# Reshaping an antibody against the KH-like domain of Der

The starting design is an antibody Fv that sits across a mostly helical face of the KH-like domain of the GTPase Der from Acinetobacter baumannii.

Target: LKVSPAKLTQILNDATDQHQPPTVQGRRIKMRYAHMGGQNPPTIVIHGNKVDKTPADYRRYLENVFRKVYKLEGTPVKIEFKTSE

Starting design: VH: EVQLVQSGAEVKKPGASVKVSCKASGYTFNEHPVHWVRQAPGQGLEWIGGILPVVDNAKYRQKFQGRVTMTADTSTSTVYMELSSLRSEDTAVYYCAREKSYVEGGRQYRYLDVWGQGTLVTVSS VL: DVQVTQSPSSLSASVGDRVTITCRSSQSIQNSNGNIHLSWYLHKPGKAPQLLIYEVSNRASGVPDRFSGSGSGTDFTLTISSLQPEDFATYYCMQRLFATITFGQGTKVEIK

Co-folded model of the target and the binder:
Amino acid sequence: LKVSPAKLTQILNDATDQHQPPTVQGRRIKMRYAHMGGQNPPTIVIHGNKVDKTPADYRRYLENVFRKVYKLEGTPVKIEFKTSE
Amino acid sequence: EVQLVQSGAEVKKPGASVKVSCKASGYTFNEHPVHWVRQAPGQGLEWIGGILPVVDNAKYRQKFQGRVTMTADTSTSTVYMELSSLRSEDTAVYYCAREKSYVEGGRQYRYLDVWGQGTLVTVSS
Amino acid sequence: DVQVTQSPSSLSASVGDRVTITCRSSQSIQNSNGNIHLSWYLHKPGKAPQLLIYEVSNRASGVPDRFSGSGSGTDFTLTISSLQPEDFATYYCMQRLFATITFGQGTKVEIK
Repeated sequence: LKVSPAKLTQILNDATDQHQPPTVQGRRIKMRYAHMGGQNPPTIVIHGNKVDKTPADYRRYLENVFRKVYKLEGTPVKIEFKTSE
Repeated sequence: EVQLVQSGAEVKKPGASVKVSCKASGYTFNEHPVHWVRQAPGQGLEWIGGILPVVDNAKYRQKFQGRVTMTADTSTSTVYMELSSLRSEDTAVYYCAREKSYVEGGRQYRYLDVWGQGTLVTVSS
Repeated sequence: DVQVTQSPSSLSASVGDRVTITCRSSQSIQNSNGNIHLSWYLHKPGKAPQLLIYEVSNRASGVPDRFSGSGSGTDFTLTISSLQPEDFATYYCMQRLFATITFGQGTKVEIK
């Protein structure tokens, strides 16, 4: 699976618009852009502010979105978060 | 060619429900939101709600919350809108519209580029 | 909720006239990434709405050069530089913020 950063960021933006990331410790988690990390398993790297604090249920939401878009049912999809400063 | 084809006109009595379908073709169905917009006689365009096909829930305009349900069937590339507890004020032409959503040069783009032909729903005693 | 208000509600014009329609939002619709999802649509009775302008100022494919859009902050404008017979219609601005959409109330452009 190989997907451009622009396409992944499109999917991320649509997903976060539909279901916004939660506030953690009074601060909004902001997911800025995404790109591929690795392939075994397919790994999507999400950069943003406070993204390392993303709750497990929101991580699962994103994993499910990407799995469905790329038709990877039954395949683990890994999300890695990178906090920007 | 991107197309949205809607189900045919409906005549309903007050208190009934209507379910309008919108079949998409010519693009990757899962990647773009679909919105429902209506126009009652003598009125402007009114957004009802929208759905991103890969997500389990939709977003609705507050005034329709509790009366509208939007669903997507990815196997048939079809979106449905069901409106319940119909009133005469719900008489309108109902449109589905695809929101083209993409990122280019670091910028987001979002607009309704393709519309269905419309479905007249008439609610009368 | 963001509200958008168009002005005027209707106007009468002749072929060849310059027409200006404004759309004002109740608050800034620029998102945190600096994007403004404001678009303009043309609607004629019996037909589906048609996209004219997206992202404030970008002309959609196949839309004639006489249509232009501009604006920032809360104030946005659609301009038709030289009105043609096919341009008599109702025009709507539309804003999108997160997953929520709001249309203006519409501007009916009629032949004088």

All structures and effects described here come from computational predictions of the interface, not from measurements. Numbering is sequential along each chain, and binder residues are marked VH or VL.

At the center, VH R110 forms salt bridges with target D14 and D17, and VL R96 also pairs with target D17. VH V55, VH K59 and VL A99 surround target Q18. Farther out, VH E31 pairs with target K7, VH V54 rests against target K68 and V69, and VL F98 lies against target Q20.

Each variant is built from and compared with the template, the best design so far. Mutations carry forward only where stated.

## VH V54A and VL R96Y

What follows from trimming a CDR-H2 valine and replacing a CDR-L3 arginine with tyrosine? The pair is predicted to be tolerated, with affinity about unchanged. VH A54 only grazes target K68 and V69, where valine packed, and VL Y96 holds target D17 by a hydrogen bond instead of a salt bridge. New bonds from VH N30 and VH K59 to the target backbone may compensate.

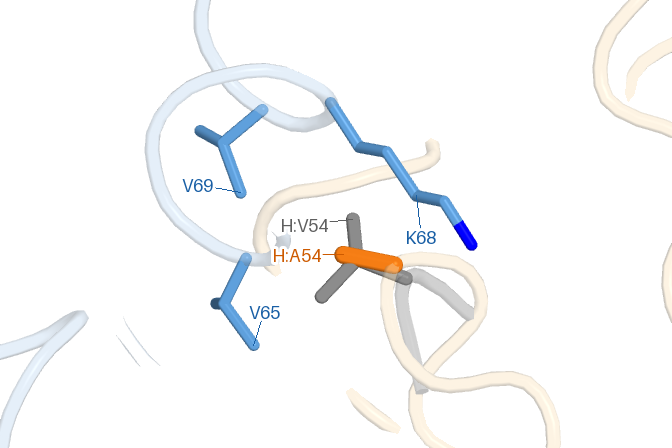
VH V54A is shown with the old side chain in gray, the new one in orange, and target V65, K68 and V69 in blue. Only one of the repeated predictions is pictured each time, with dashes for its possible hydrogen bonds; some don't hold up in repeat predictions, and the text doesn't count them.

## VL R96Y and VL F98E

What if the same tyrosine comes with a nearby glutamate? This is predicted to be severely damaging. No reliable pose emerges to show what replaces the contacts with target D17 and Q20. Removing a positive charge while adding a negative one near target D17 may be too much at once.

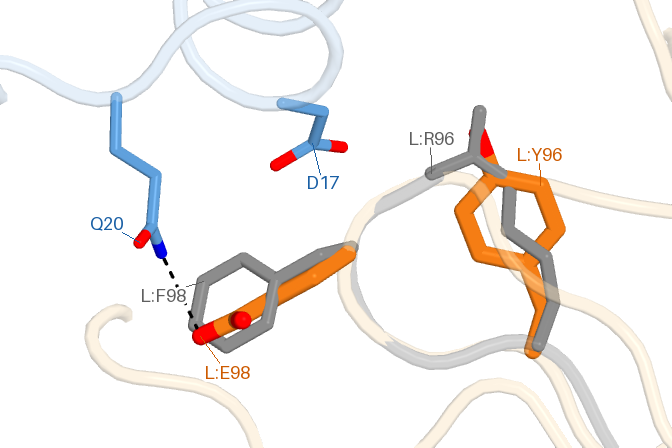
VL F98E and VL R96Y appear with target D17 and Q20.

## VH P33N and VH N57H

How do asparagine in CDR-H1 and histidine in CDR-H2 fare? They are expected to enhance affinity, and this variant becomes the template. VH H57 makes a backbone hydrogen bond with target Q18, which its predecessor only brushed, while VH position 33 shifts its faint contact from target D14 to Q18. The new bond may help, though neither mutation is tested alone.

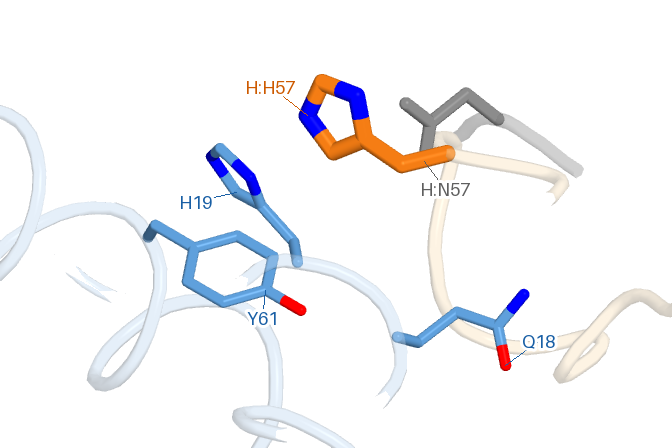
VH N57H is shown with target Q18, H19 and Y61.

## VH N33I, VL S32D and VL F98E

What comes of a hydrophobic residue in CDR-H1 plus acids in CDR-L1 and CDR-L3? The trio is predicted to be slightly advantageous and joins the template. Faint contacts become packing, for VH I33 against target Q18 and VL D32 against target K30. VL E98 trades aromatic packing for a hydrogen bond to target Q20 and a salt bridge to target R28. Acids plausibly suit this basic patch, at least with VL R96 retained.

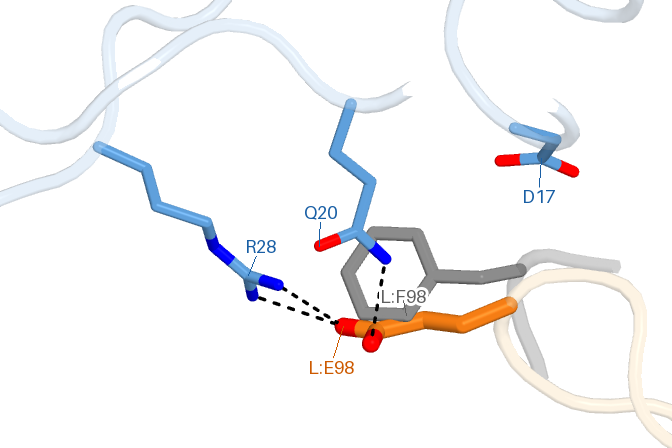
VL F98E appears with target D17, Q20 and R28.

## VH L52Q and VL R96N

Can amides stand in for a CDR-H2 leucine and the CDR-L3 arginine? Together they are expected to reduce affinity sharply. The template has VH L52 against target D14 and Q18, and VL R96 paired with target D17. The variant cannot be placed with confidence, so the loss of these central contacts is only a possible cause.

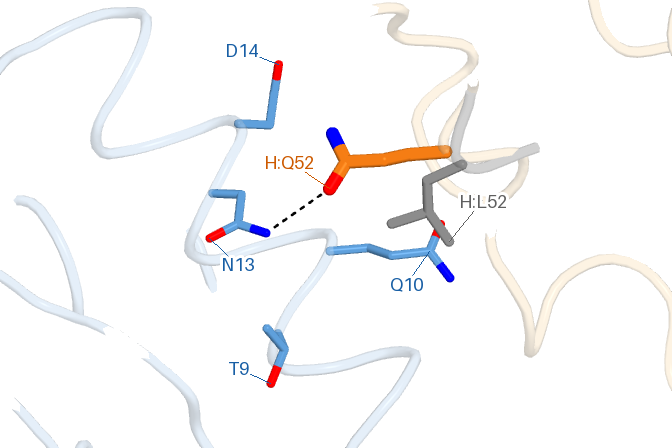
VH L52Q is shown with target T9, Q10, N13 and D14, with the old binder laid onto the new pose.

## VH H32L and VH G50H

What happens when CDR-H1 gains a leucine and a CDR-H2 glycine becomes histidine? The predicted effect is highly damaging. VH L32, like the histidine before it, hardly reaches the target. VH H50 still hydrogen-bonds to target Q18, but VH I33 loses its packing there and VH R110 loses its bond to the backbone of target N13. A ring in place of glycine may crowd its neighbors.

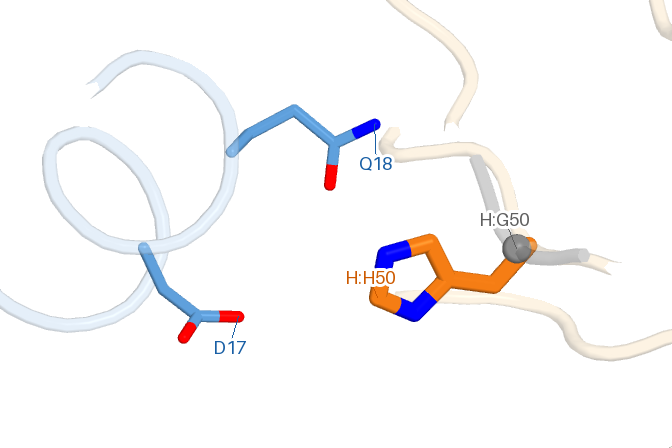
VH G50H appears with target D17 and Q18.

## VH H32Q and VH H57N

How does exchanging two histidines for amides turn out? It is predicted to be advantageous, and both mutations enter the template. VH position 32 still only skims target Q10. The restored VH N57 keeps the backbone hydrogen bond with target Q18 but gives up histidine's packing against target Q18 and H19. These contacts do not explain the gain.

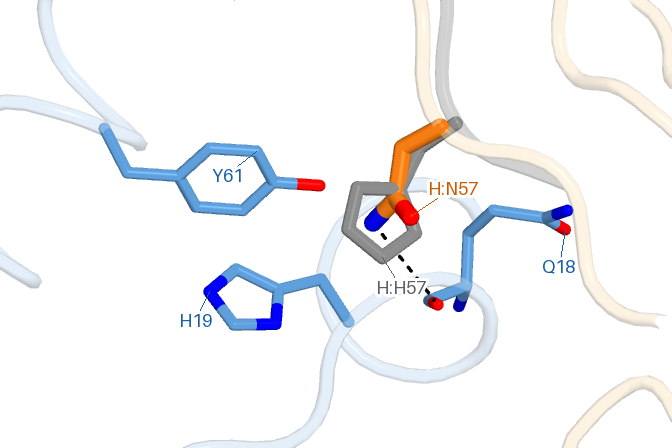
VH H57N is drawn with target Q18, H19 and Y61.

## VH E31N and VH S101T

What results from neutralizing a CDR-H1 acid and adding a methyl group in CDR-H3? A large reduction in affinity is expected. VH N31 loses the salt bridge to target K7 and the packing against target I11, although VH T101 adds contacts with target Q10 and D14. The bridge from VL E98 to target R28 also disappears, so lost charge pairs may outweigh the additions.

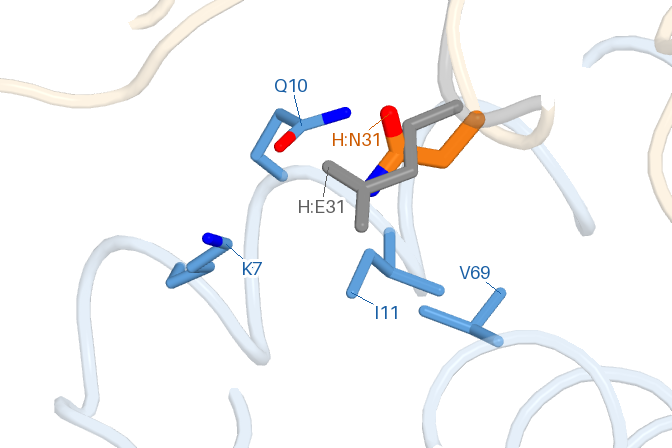
VH E31N appears with target K7, Q10, I11 and V69.

## VL E98N and VL A99K

What does a more positive CDR-L3 do? It is predicted to be strongly damaging. VL K99 reaches target Q20 and makes a backbone hydrogen bond with target D17, where alanine simply packed. However, target R28 loses its salt bridges to VL positions 98 and 32, and target D17 loses its bridge to VH R110. The shift in charge may upset both networks.

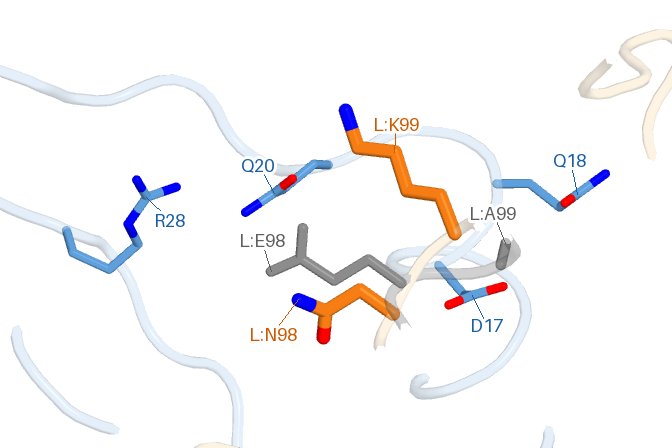
VL A99K and VL E98N are shown with target D17, Q18, Q20 and R28.

## VH I33Y and VH N57S

How do hydroxyl groups in CDR-H1 and CDR-H2 fare? They are expected to reduce affinity. VH Y33 replaces packing against target Q18 with hydrogen bonds to target D17 and Q18, and VH S57 adds another to the latter. Meanwhile, VH G50 and VH L52 lose their hold on that glutamine, suggesting that the new bonds come at the expense of the existing fit.

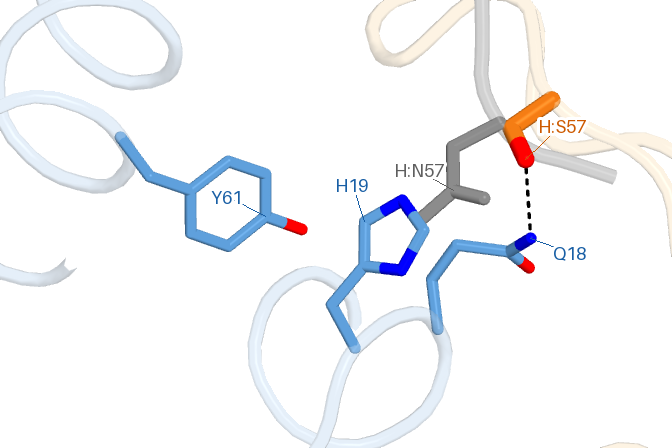
VH N57S appears with target Q18, H19 and Y61.

## VH E99D and VL E98Y

What if a CDR-H3 acid is shortened and the CDR-L3 acid becomes tyrosine? The combination is predicted to be tolerated, without a clear gain. VH D99 withdraws from the like-charged target D14, but VH R110 loses its bridge to that residue. VL Y98 meets target R28 through a hydrogen bond rather than a salt bridge and leans on target Q20. Gains and losses may cancel.

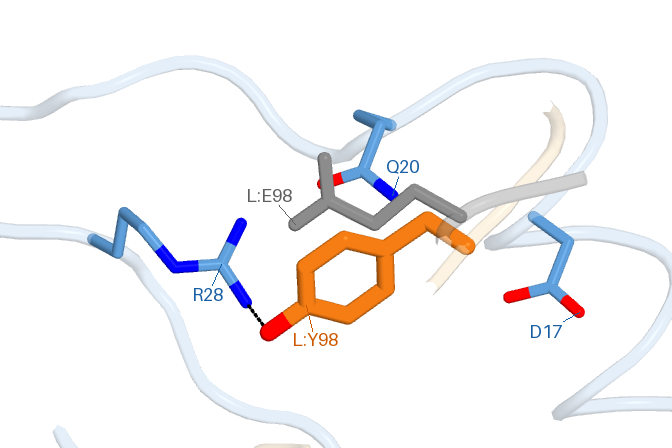
VL E98Y is drawn with target D17, Q20 and R28.

## VH L52T, VH R110H and VL R96Y

What follows from replacing arginines in CDR-H3 and CDR-L3 along with the CDR-H2 leucine? This is expected to reduce affinity greatly, and no dependable pose is found. The arginines supplied the salt bridges to target D14 and D17, which tyrosine and a mostly neutral histidine are unlikely to reproduce. Loss of the leucine's packing may also contribute.

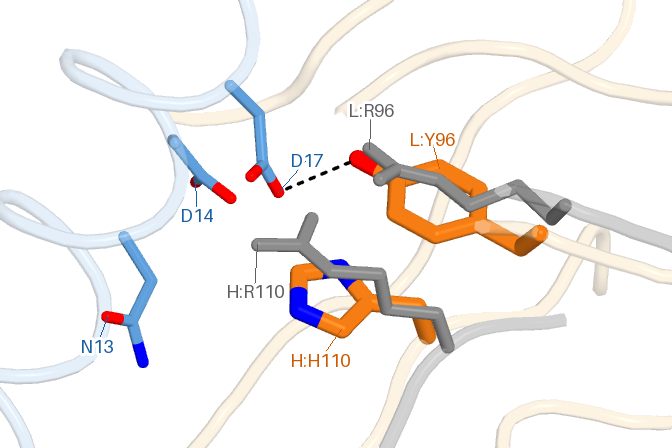
VH R110H and VL R96Y appear with target N13, D14 and D17.

## VL I36T and VL A99G

Do smaller residues in CDR-L1 and CDR-L3 make a difference? They are predicted to be tolerated, leaving affinity much the same. VL position 36 has no stable target contact either way, and VL G99 only brushes target D17, where alanine packed. Elsewhere, VH N57 gains a hydrogen bond to target Y61, perhaps offsetting the contacts VL D32 loses with target R28 and K30.

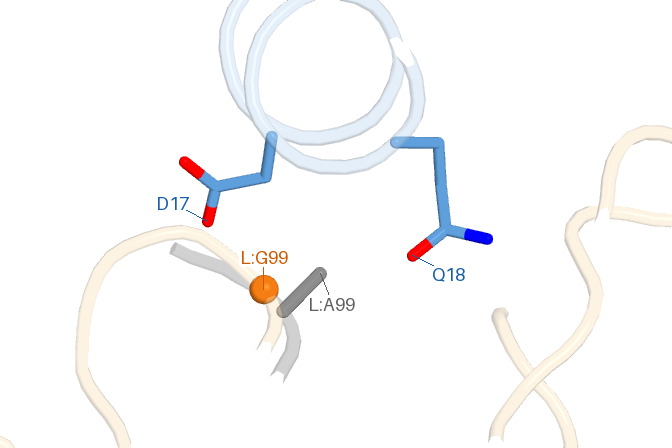
VL A99G is shown with target D17 and Q18.

## VH Q32S and VH K59Q

What about serine in CDR-H1 with glutamine for the CDR-H2 lysine? This variant is predicted to be damaging. VH S32 loses a faint contact with target Q10, and VH Q59 bonds to the backbone of target Q18 instead of D17. Backbone hydrogen bonds involving VH E31, VH G50 and VH N57 vanish, suggesting that both loops sit less well.

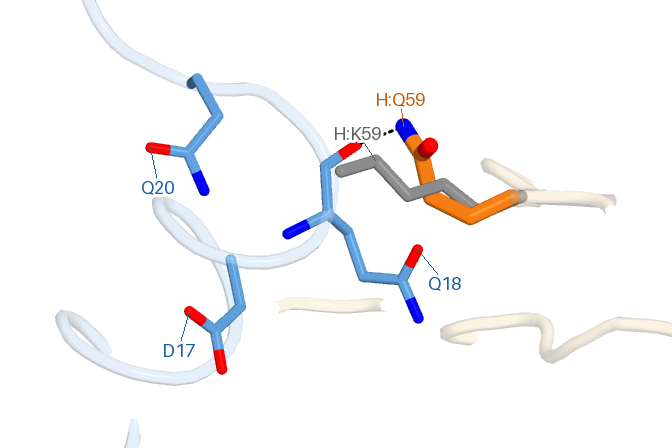
VH K59Q appears with target D17, Q18 and Q20.

## VH V54A and VL A99G

What happens when CDR-H2 and CDR-L3 are trimmed together? Enhanced affinity is expected, and the variant becomes the template. Packing fades to light contact, for VH A54 at target K68 and V69 and for VL G99 at target D17. In return, VH I33 meets target D14, VH V55 meets target N64, and VH N57 bonds to target Y61. Less bulk may let these neighbors settle, though each mutation brought no net gain with its earlier partner.

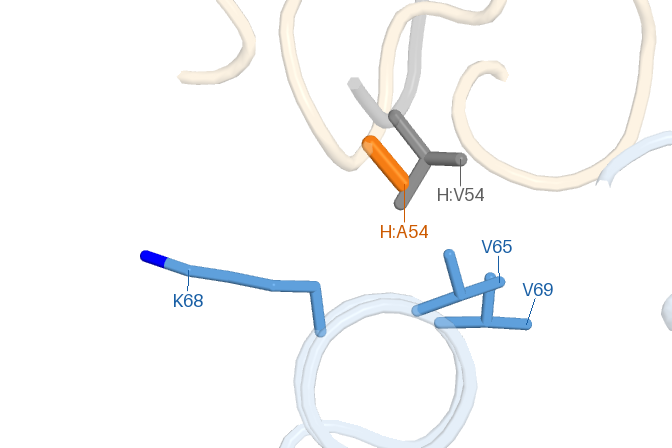
VH V54A is drawn with target V65, K68 and V69.

## VH A54N and VH Q108D

How does an amide in CDR-H2 combine with an acid in CDR-H3? The pair is predicted to be damaging. VH N54 engages target K68 more closely than alanine does, while the shorter VH D108 keeps a hydrogen bond to target N13 but no longer packs there. That loss, with VH L52 and VH V55 releasing target Q18 and N64 respectively, may explain the decline.

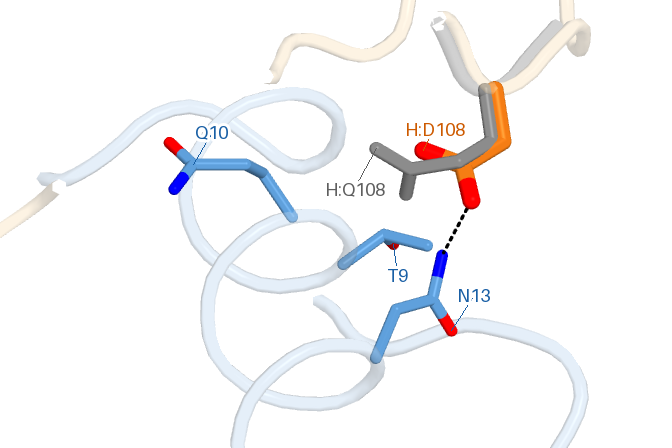
VH Q108D appears with target T9, Q10 and N13.

## VH V103Y and VH R110Q

What if CDR-H3 gains a ring and gives up a charge? Reduced affinity is expected. VH Y103 keeps valine's packing against target A6 and T9 but not Q10. VH Q110 offers target D14 and D17 hydrogen bonds in place of salt bridges and loses the bond to the backbone of target N13. A neutral amide is probably a poorer partner for two acids.

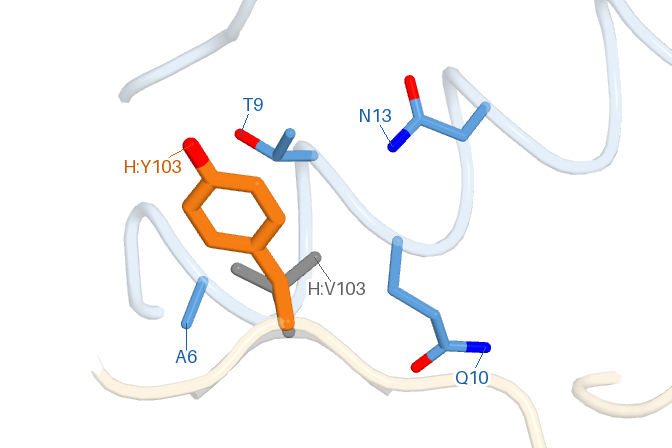
VH V103Y is shown with target A6, T9, Q10 and N13.

## VH Q32H, VH A58Y and VL G99H

What comes of adding rings to CDR-H1, CDR-H2 and CDR-L3? The result is predicted to be very damaging. Both VH positions remain marginal, while VL H99 packs and hydrogen-bonds with target D17 and Q20, well beyond glycine's light touch. VH L52, VH V55 and VH N57 lose contacts with target Q18, N64 and Y61 respectively, so the added bulk may displace CDR-H2.

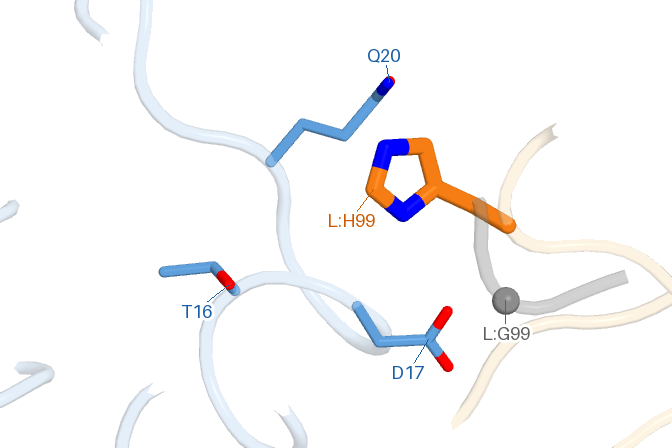
VL G99H appears with target T16, D17 and Q20.

## The final design and what the target favors

The best design overall is the template formed by adding VH V54A and VL A99G. It also differs from the start by VH H32Q, VH P33I, VL S32D and VL F98E. Together these are predicted to be highly advantageous, and the interface is modelled with confidence.

Final design: VH: EVQLVQSGAEVKKPGASVKVSCKASGYTFNEQIVHWVRQAPGQGLEWIGGILPAVDNAKYRQKFQGRVTMTADTSTSTVYMELSSLRSEDTAVYYCAREKSYVEGGRQYRYLDVWGQGTLVTVSS VL: DVQVTQSPSSLSASVGDRVTITCRSSQSIQNDNGNIHLSWYLHKPGKAPQLLIYEVSNRASGVPDRFSGSGSGTDFTLTISSLQPEDFATYYCMQRLEGTITFGQGTKVEIK

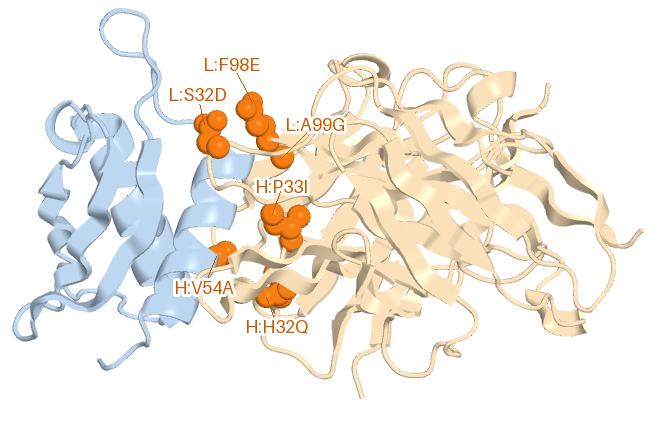
The whole final complex has the target in pale blue, the binder in pale orange, and side chains that differ from the start as orange spheres.

The predictions favor a positive center with acidic flanks. Arginines at VH 110 and VL 96 meet the target's D14 and D17 patch, VH E31 pairs with target K7, and VL D32 and VL E98 face target K30 and R28. Tyrosine also appears tolerable at VL 98.

Around target Q18, they favor aliphatic packing from VH I33 and VH L52, with backbone hydrogen bonds involving VH G50 and VH N57. Valines at VH 55 and VH 103 cover the helices, while VH K59, VH S101 and VH Q108 supply hydrogen bonds. Small residues at VH 54 and VL 99 do well together.

Because mutations come in groups, the cautions are inferences: avoid stripping the central arginines or the acid at VH 31, and avoid bulk at VH 50 or VL 99. Extra hydrogen bonds do not reliably enhance predicted affinity when neighboring contacts are lost along the way.